Q: The target is a flavodoxin-like domain-containing protein: MKILMIGFSKTGNTYMLMDYLKQFNNSIVERRFNITEHIDIDIKEYDLIIVGSNTWGDGKIPKNCKDFIINNATRYNKKWIVFGTGNSIFAHFCRAVDSIKKILNDTDNTVLETFKYEQRFILNDLDNEQERKLDSIIKIISN

The starting antibody Fv, numbered sequentially along each chain, is: VH: QVQLVQSGAEVKKPGASVKVSCKAFGYTFTDDFIHWVRQAPGQGLEWVGWIYPGNGNTNYAQKFQGRVTMTRDTSISTAYMELSRLRSDDTAVYYCARQERVGRPLDIWGQGTMVTVSS VL: DIQMTQSPSSVSASVGDRVTIACRASESIHKLLNWYQQRPGKAPQLLIYAASKLYSGVPSRFSGSGSGTDFTLTINSLQPEDFATYYCQQGYGKSATFGGGTKLEIK

A: All structures and binding outcomes here are computed predictions, not measurements.

Q: Can you determine whether binding rises after changing VH asparagine 55 to valine?

A: It is predicted to fall sharply. In the starting design, our reference, this CDR-H2 asparagine hydrogen-bonds to the backbone of target Lys139. Valine's side chain cannot, which may be why the mutant has no reliable modelled pose.

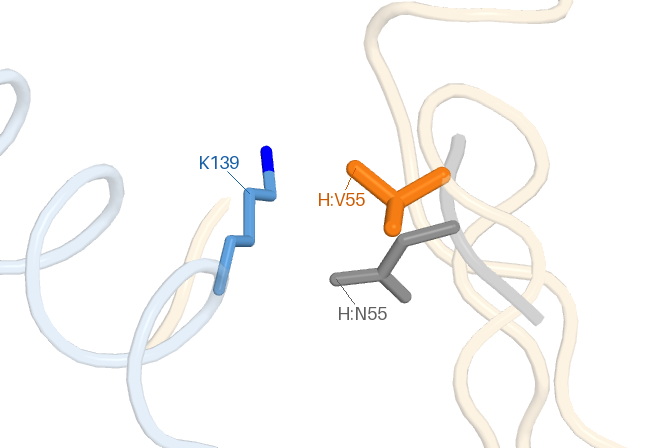
VH asparagine 55 to valine beside target Lys139, with the old side chain gray, the new one orange and the target blue. In every panel, a dashed line is a polar contact in that particular model; the text goes by what most predictions agree on, which may be fewer bonds.

Q: Does VH arginine 101 to serine strengthen the hold on the target?

A: No, predicted binding gets much weaker. This CDR-H3 arginine forms a salt bridge with target Glu131, hydrogen-bonds to Asn128 and lies against Glu131, Arg132 and Asp135. Serine is probably too short to substitute, lacks the charge, and leaves the antibody's placement uncertain.

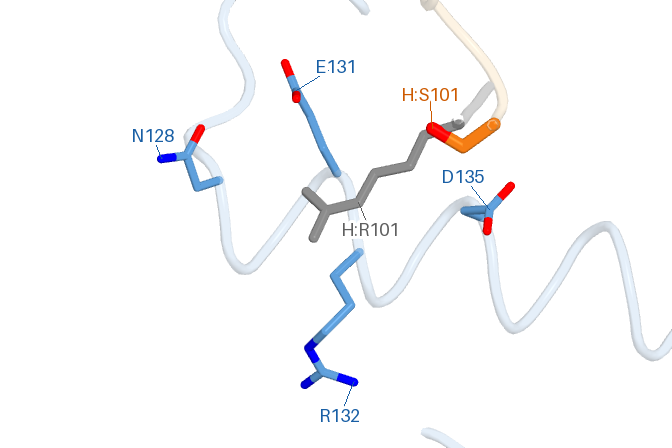
VH arginine 101 to serine, with target Asn128, Glu131, Arg132 and Asp135.

Q: Is the mutant combining VH arginine 101 to tryptophan and VL lysine 94 to leucine worse than the reference?

A: Yes, it is predicted to be far worse, with no dependable pose. It gives up both the arginine's charge and a CDR-L3 lysine that rests against target Gln23 and Phe24, so neither change can be blamed alone.

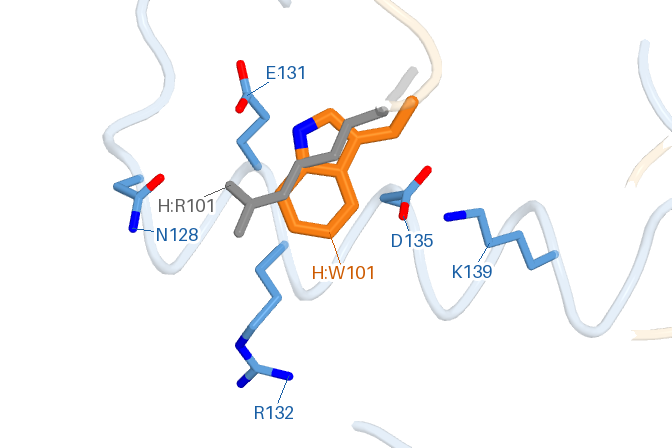
VH arginine 101 to tryptophan, overlaid on the reference pose, with target Asn128, Glu131, Arg132, Asp135 and Lys139.

Q: Should I expect VH valine 102 to asparagine to boost binding?

A: No, expect a steep decline. This CDR-H3 valine sits against target Asp135 and Ile138, its backbone hydrogen-bonding to Asp135. The mutant cannot be placed with confidence, perhaps because a polar amide suits the isoleucine poorly.

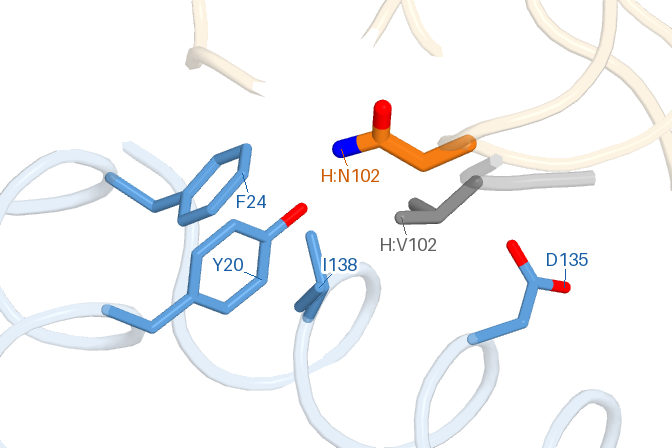
VH valine 102 to asparagine, overlaid on the reference pose, with target Tyr20, Phe24, Asp135 and Ile138.

Q: Does binding rise after changing VL lysine 94 to asparagine?

A: No, predicted binding falls a long way, and no convincing pose emerges. Lysine's backbone hydrogen-bonds to target Gln23, which asparagine could do too. The likelier loss is the long hydrocarbon stem available for packing against target Gln23 and Phe24.

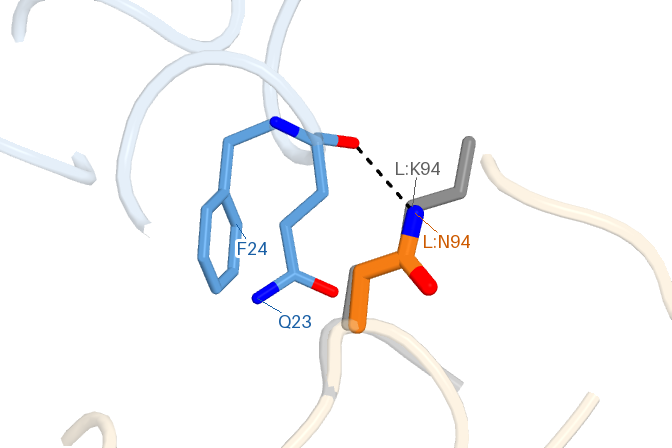
VL lysine 94 to asparagine, with target Gln23 and Phe24.

Q: Does VH glycine 103 to phenylalanine strengthen binding?

A: Yes, modelled binding strengthens, and this mutant becomes the reference. The CDR-H3 glycine only grazes target Leu123, whereas phenylalanine nestles against Tyr20, Leu123 and Leu134, apparently filling a hydrophobic patch. Elsewhere, VH Asn57 gains a hydrogen bond to the backbone of target Lys139, and VL Leu32 loses contact with target Asn124.

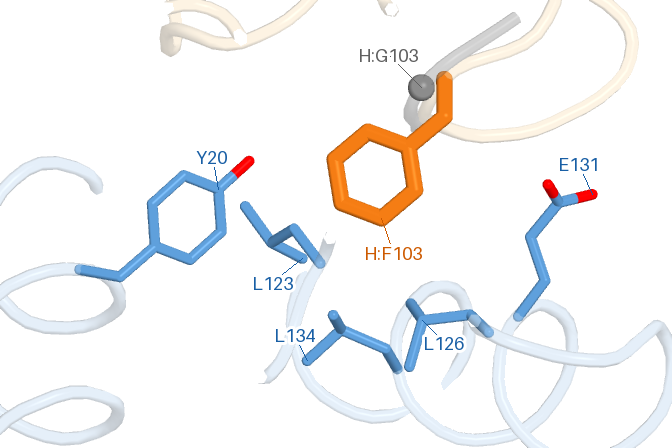
VH glycine 103 to phenylalanine, with target Tyr20, Leu123, Leu126, Glu131 and Leu134.

Q: Is the VL lysine 94 to proline mutant worse than that reference?

A: No, it is predicted to be better, and the change is kept. In the reference, lysine touches target Phe24 and makes its backbone hydrogen bond to Gln23. Proline gives up that bond but packs against both residues. Given the asparagine result, nonpolar contact seems to matter more here than charge or hydrogen bonding.

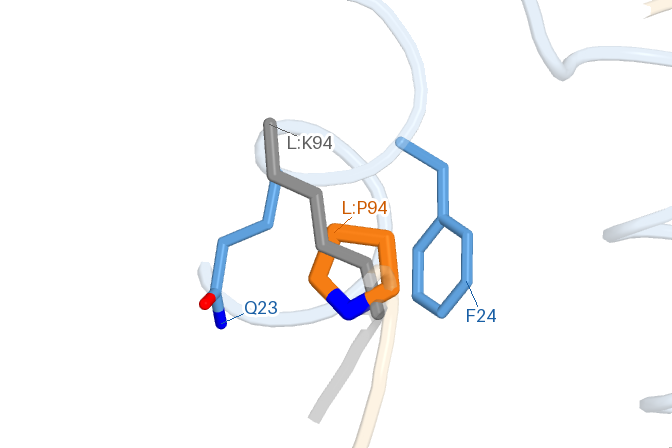
VL lysine 94 to proline, with target Gln23 and Phe24.

Q: Should I expect a boost from VL tyrosine 92 to leucine?

A: No, expect about the same binding, so the reference stands. At this CDR-L3 position, both residues contact target Tyr20 and Leu123 and hydrogen-bond to Tyr20 through their backbone, suggesting the ring is dispensable. VL Lys31 loses contact with target Asn124 at no evident cost.

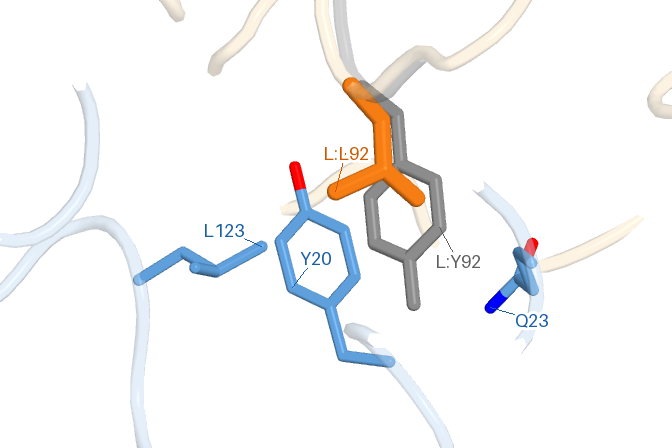
VL tyrosine 92 to leucine, with target Tyr20, Gln23 and Leu123.

Q: Can you determine whether binding rises after VH aspartate 31 to glutamate?

A: It stays roughly flat in the prediction, and the change is not kept. Either CDR-H1 residue hydrogen-bonds to target Lys139 through its own backbone, so a longer side chain presumably adds little.

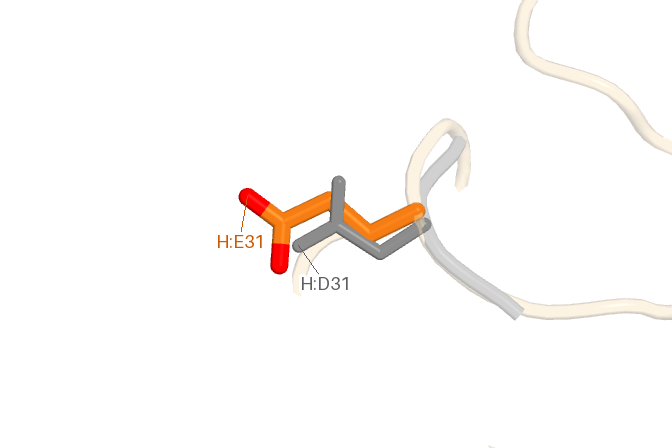
VH aspartate 31 to glutamate, with no target residue near enough to draw.

Q: Does pairing VH phenylalanine 33 to tyrosine with VL tyrosine 92 to leucine strengthen the hold?

A: Yes, predicted binding strengthens, and both changes enter the reference. In CDR-H1, tyrosine keeps phenylalanine's contact with target Lys139 and adds packing and a hydrogen bond to Asp135. VL Leu92 preserves its predecessor's contacts and is neutral alone, so the new hydroxyl probably drives the gain, though the changes may cooperate.

Elsewhere, VH Asn59 gains a hydrogen bond to the backbone of target Phe24, while VH Arg104 loses one to target Asn128. VL Lys31 and Leu32 lose their contacts with target Asn124 and Leu123, respectively.

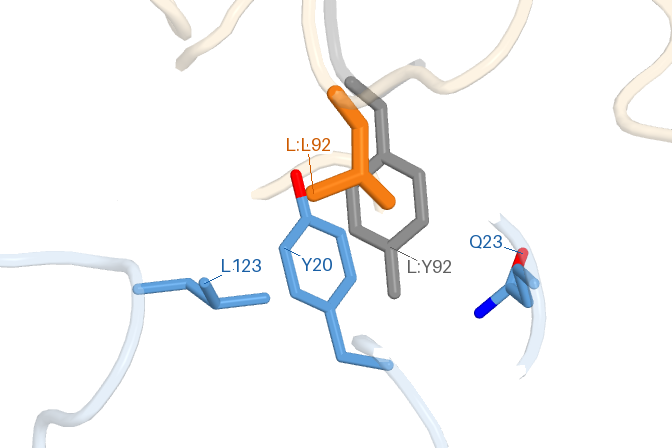
VL tyrosine 92 to leucine, with target Tyr20, Gln23 and Leu123.

Q: Is the VH tyrosine 33 to tryptophan mutant worse than the reference?

A: Yes, it is predicted to be worse, so tyrosine stays. Tryptophan still hydrogen-bonds to target Asp135 and touches Lys139, but its other packing shifts from Asp135 to Ile138. Although VH Arg104 regains its bond to target Asn128, VH Asn57 loses bonds to the target backbone at Lys139 and Ile140, as does VH Asn59 at Phe24. The larger ring may be nudging CDR-H2 out of place.

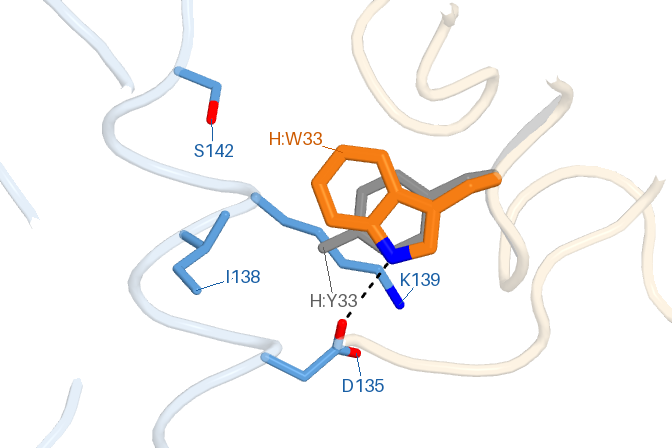
VH tyrosine 33 to tryptophan, with target Asp135, Ile138, Lys139 and Ser142.

Q: Should I expect VH arginine 101 to tyrosine to boost binding?

A: No, expect a large decline, so arginine stays. Tyrosine still lies against target Glu131, Arg132 and Asp135, but the salt bridge to Glu131 and hydrogen bonds to Asn128 disappear. VH Val102 gains contact with target Glu131, while VH Asn59 loses its bond to target Phe24. Together with the serine and tryptophan mutants, this suggests that neither a small polar group nor a ring can replace arginine's reach and charge.

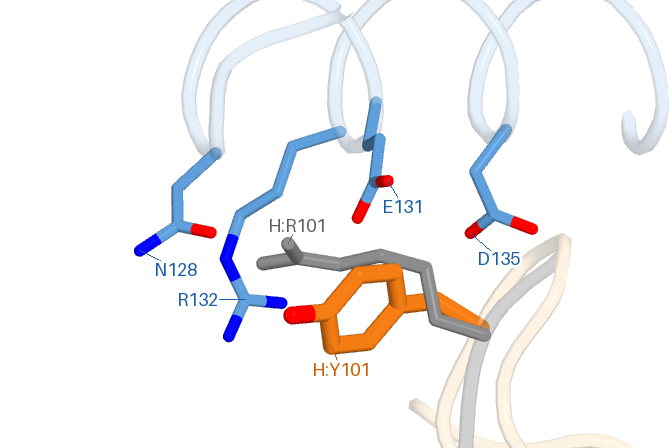
VH arginine 101 to tyrosine, with target Asn128, Glu131, Arg132 and Asp135.

Q: Does binding rise after changing VH arginine 104 to histidine?

A: No, computed binding stays about level, and the reference is unchanged. This CDR-H3 residue trades a salt bridge with target Glu131 for a hydrogen bond, so a polar contact appears sufficient here.

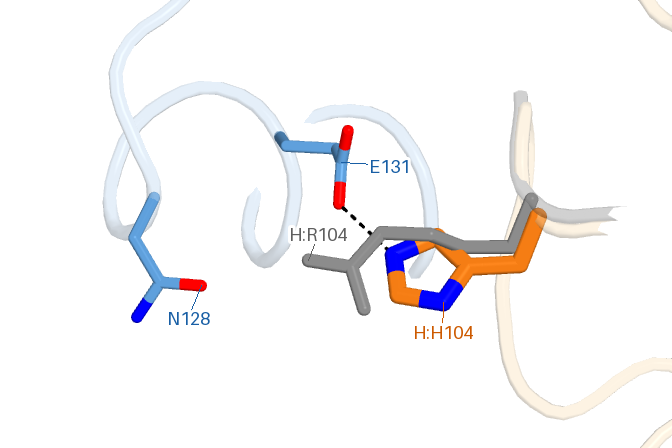
VH arginine 104 to histidine, with target Asn128 and Glu131.

Q: Does VL histidine 30 to phenylalanine strengthen the hold on the target?

A: No, predicted binding stays roughly where it is, and histidine remains. Both CDR-L1 residues lean on target Leu123 and Asn124. Phenylalanine loses the hydrogen bond to Asn124, but VL Leu32 gains contact with that target residue, possibly compensating.

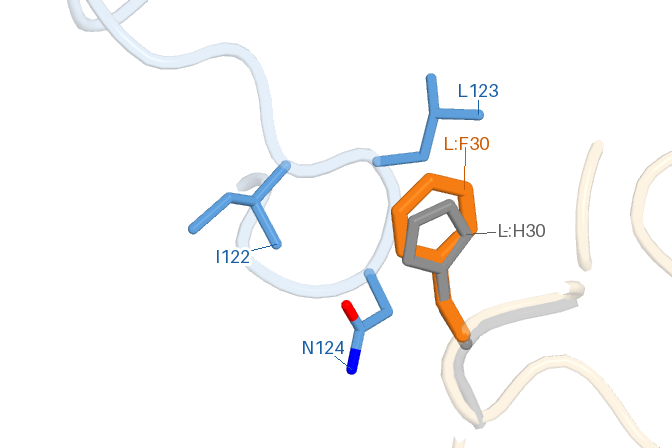
VL histidine 30 to phenylalanine, with target Ile122, Leu123 and Asn124.

Q: Which design ranks best overall?

A: The one carrying VH Tyr33 and Phe103 with VL Leu92 and Pro94. It is predicted to bind far better than the start, with a confidently modelled interface: VH: QVQLVQSGAEVKKPGASVKVSCKAFGYTFTDDYIHWVRQAPGQGLEWVGWIYPGNGNTNYAQKFQGRVTMTRDTSISTAYMELSRLRSDDTAVYYCARQERVFRPLDIWGQGTMVTVSS VL: DIQMTQSPSSVSASVGDRVTIACRASESIHKLLNWYQQRPGKAPQLLIYAASKLYSGVPSRFSGSGSGTDFTLTINSLQPEDFATYYCQQGLGPSATFGGGTKLEIK

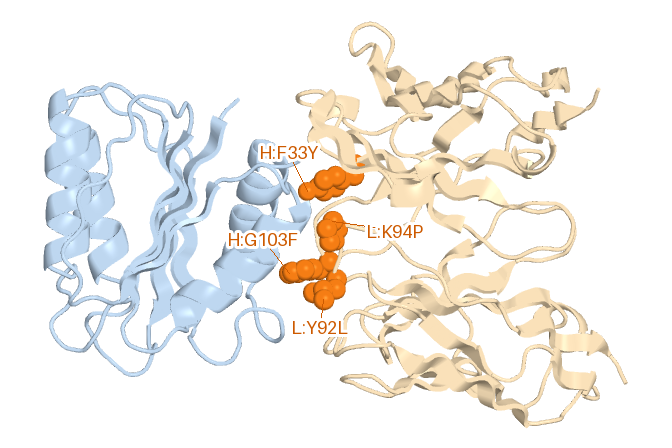
The final complex, with the target pale blue, the antibody pale orange and side chains that differ from the start as orange spheres.

Q: What does this target want from a binder?

A: In CDR-H3, the predictions favor VH Arg101 reaching target Asn128 and Glu131, nonpolar VH Val102 against target Ile138, and a hydrophobic ring at VH 103 covering target Tyr20, Leu123 and Leu134. They also favor VH Tyr33 hydrogen-bonding to target Asp135, CDR-H2 asparagines bonding to the target backbone, and VL Pro94 against target Gln23 and Phe24.

VH 31, VH 104, VL 30 and VL 92 tolerate the replacements tried, which preserve their main contacts. The predictions argue against removing the arginine at VH 101, putting valine at VH 55, placing asparagine at VH 102 or VL 94, or enlarging VH 33 to tryptophan.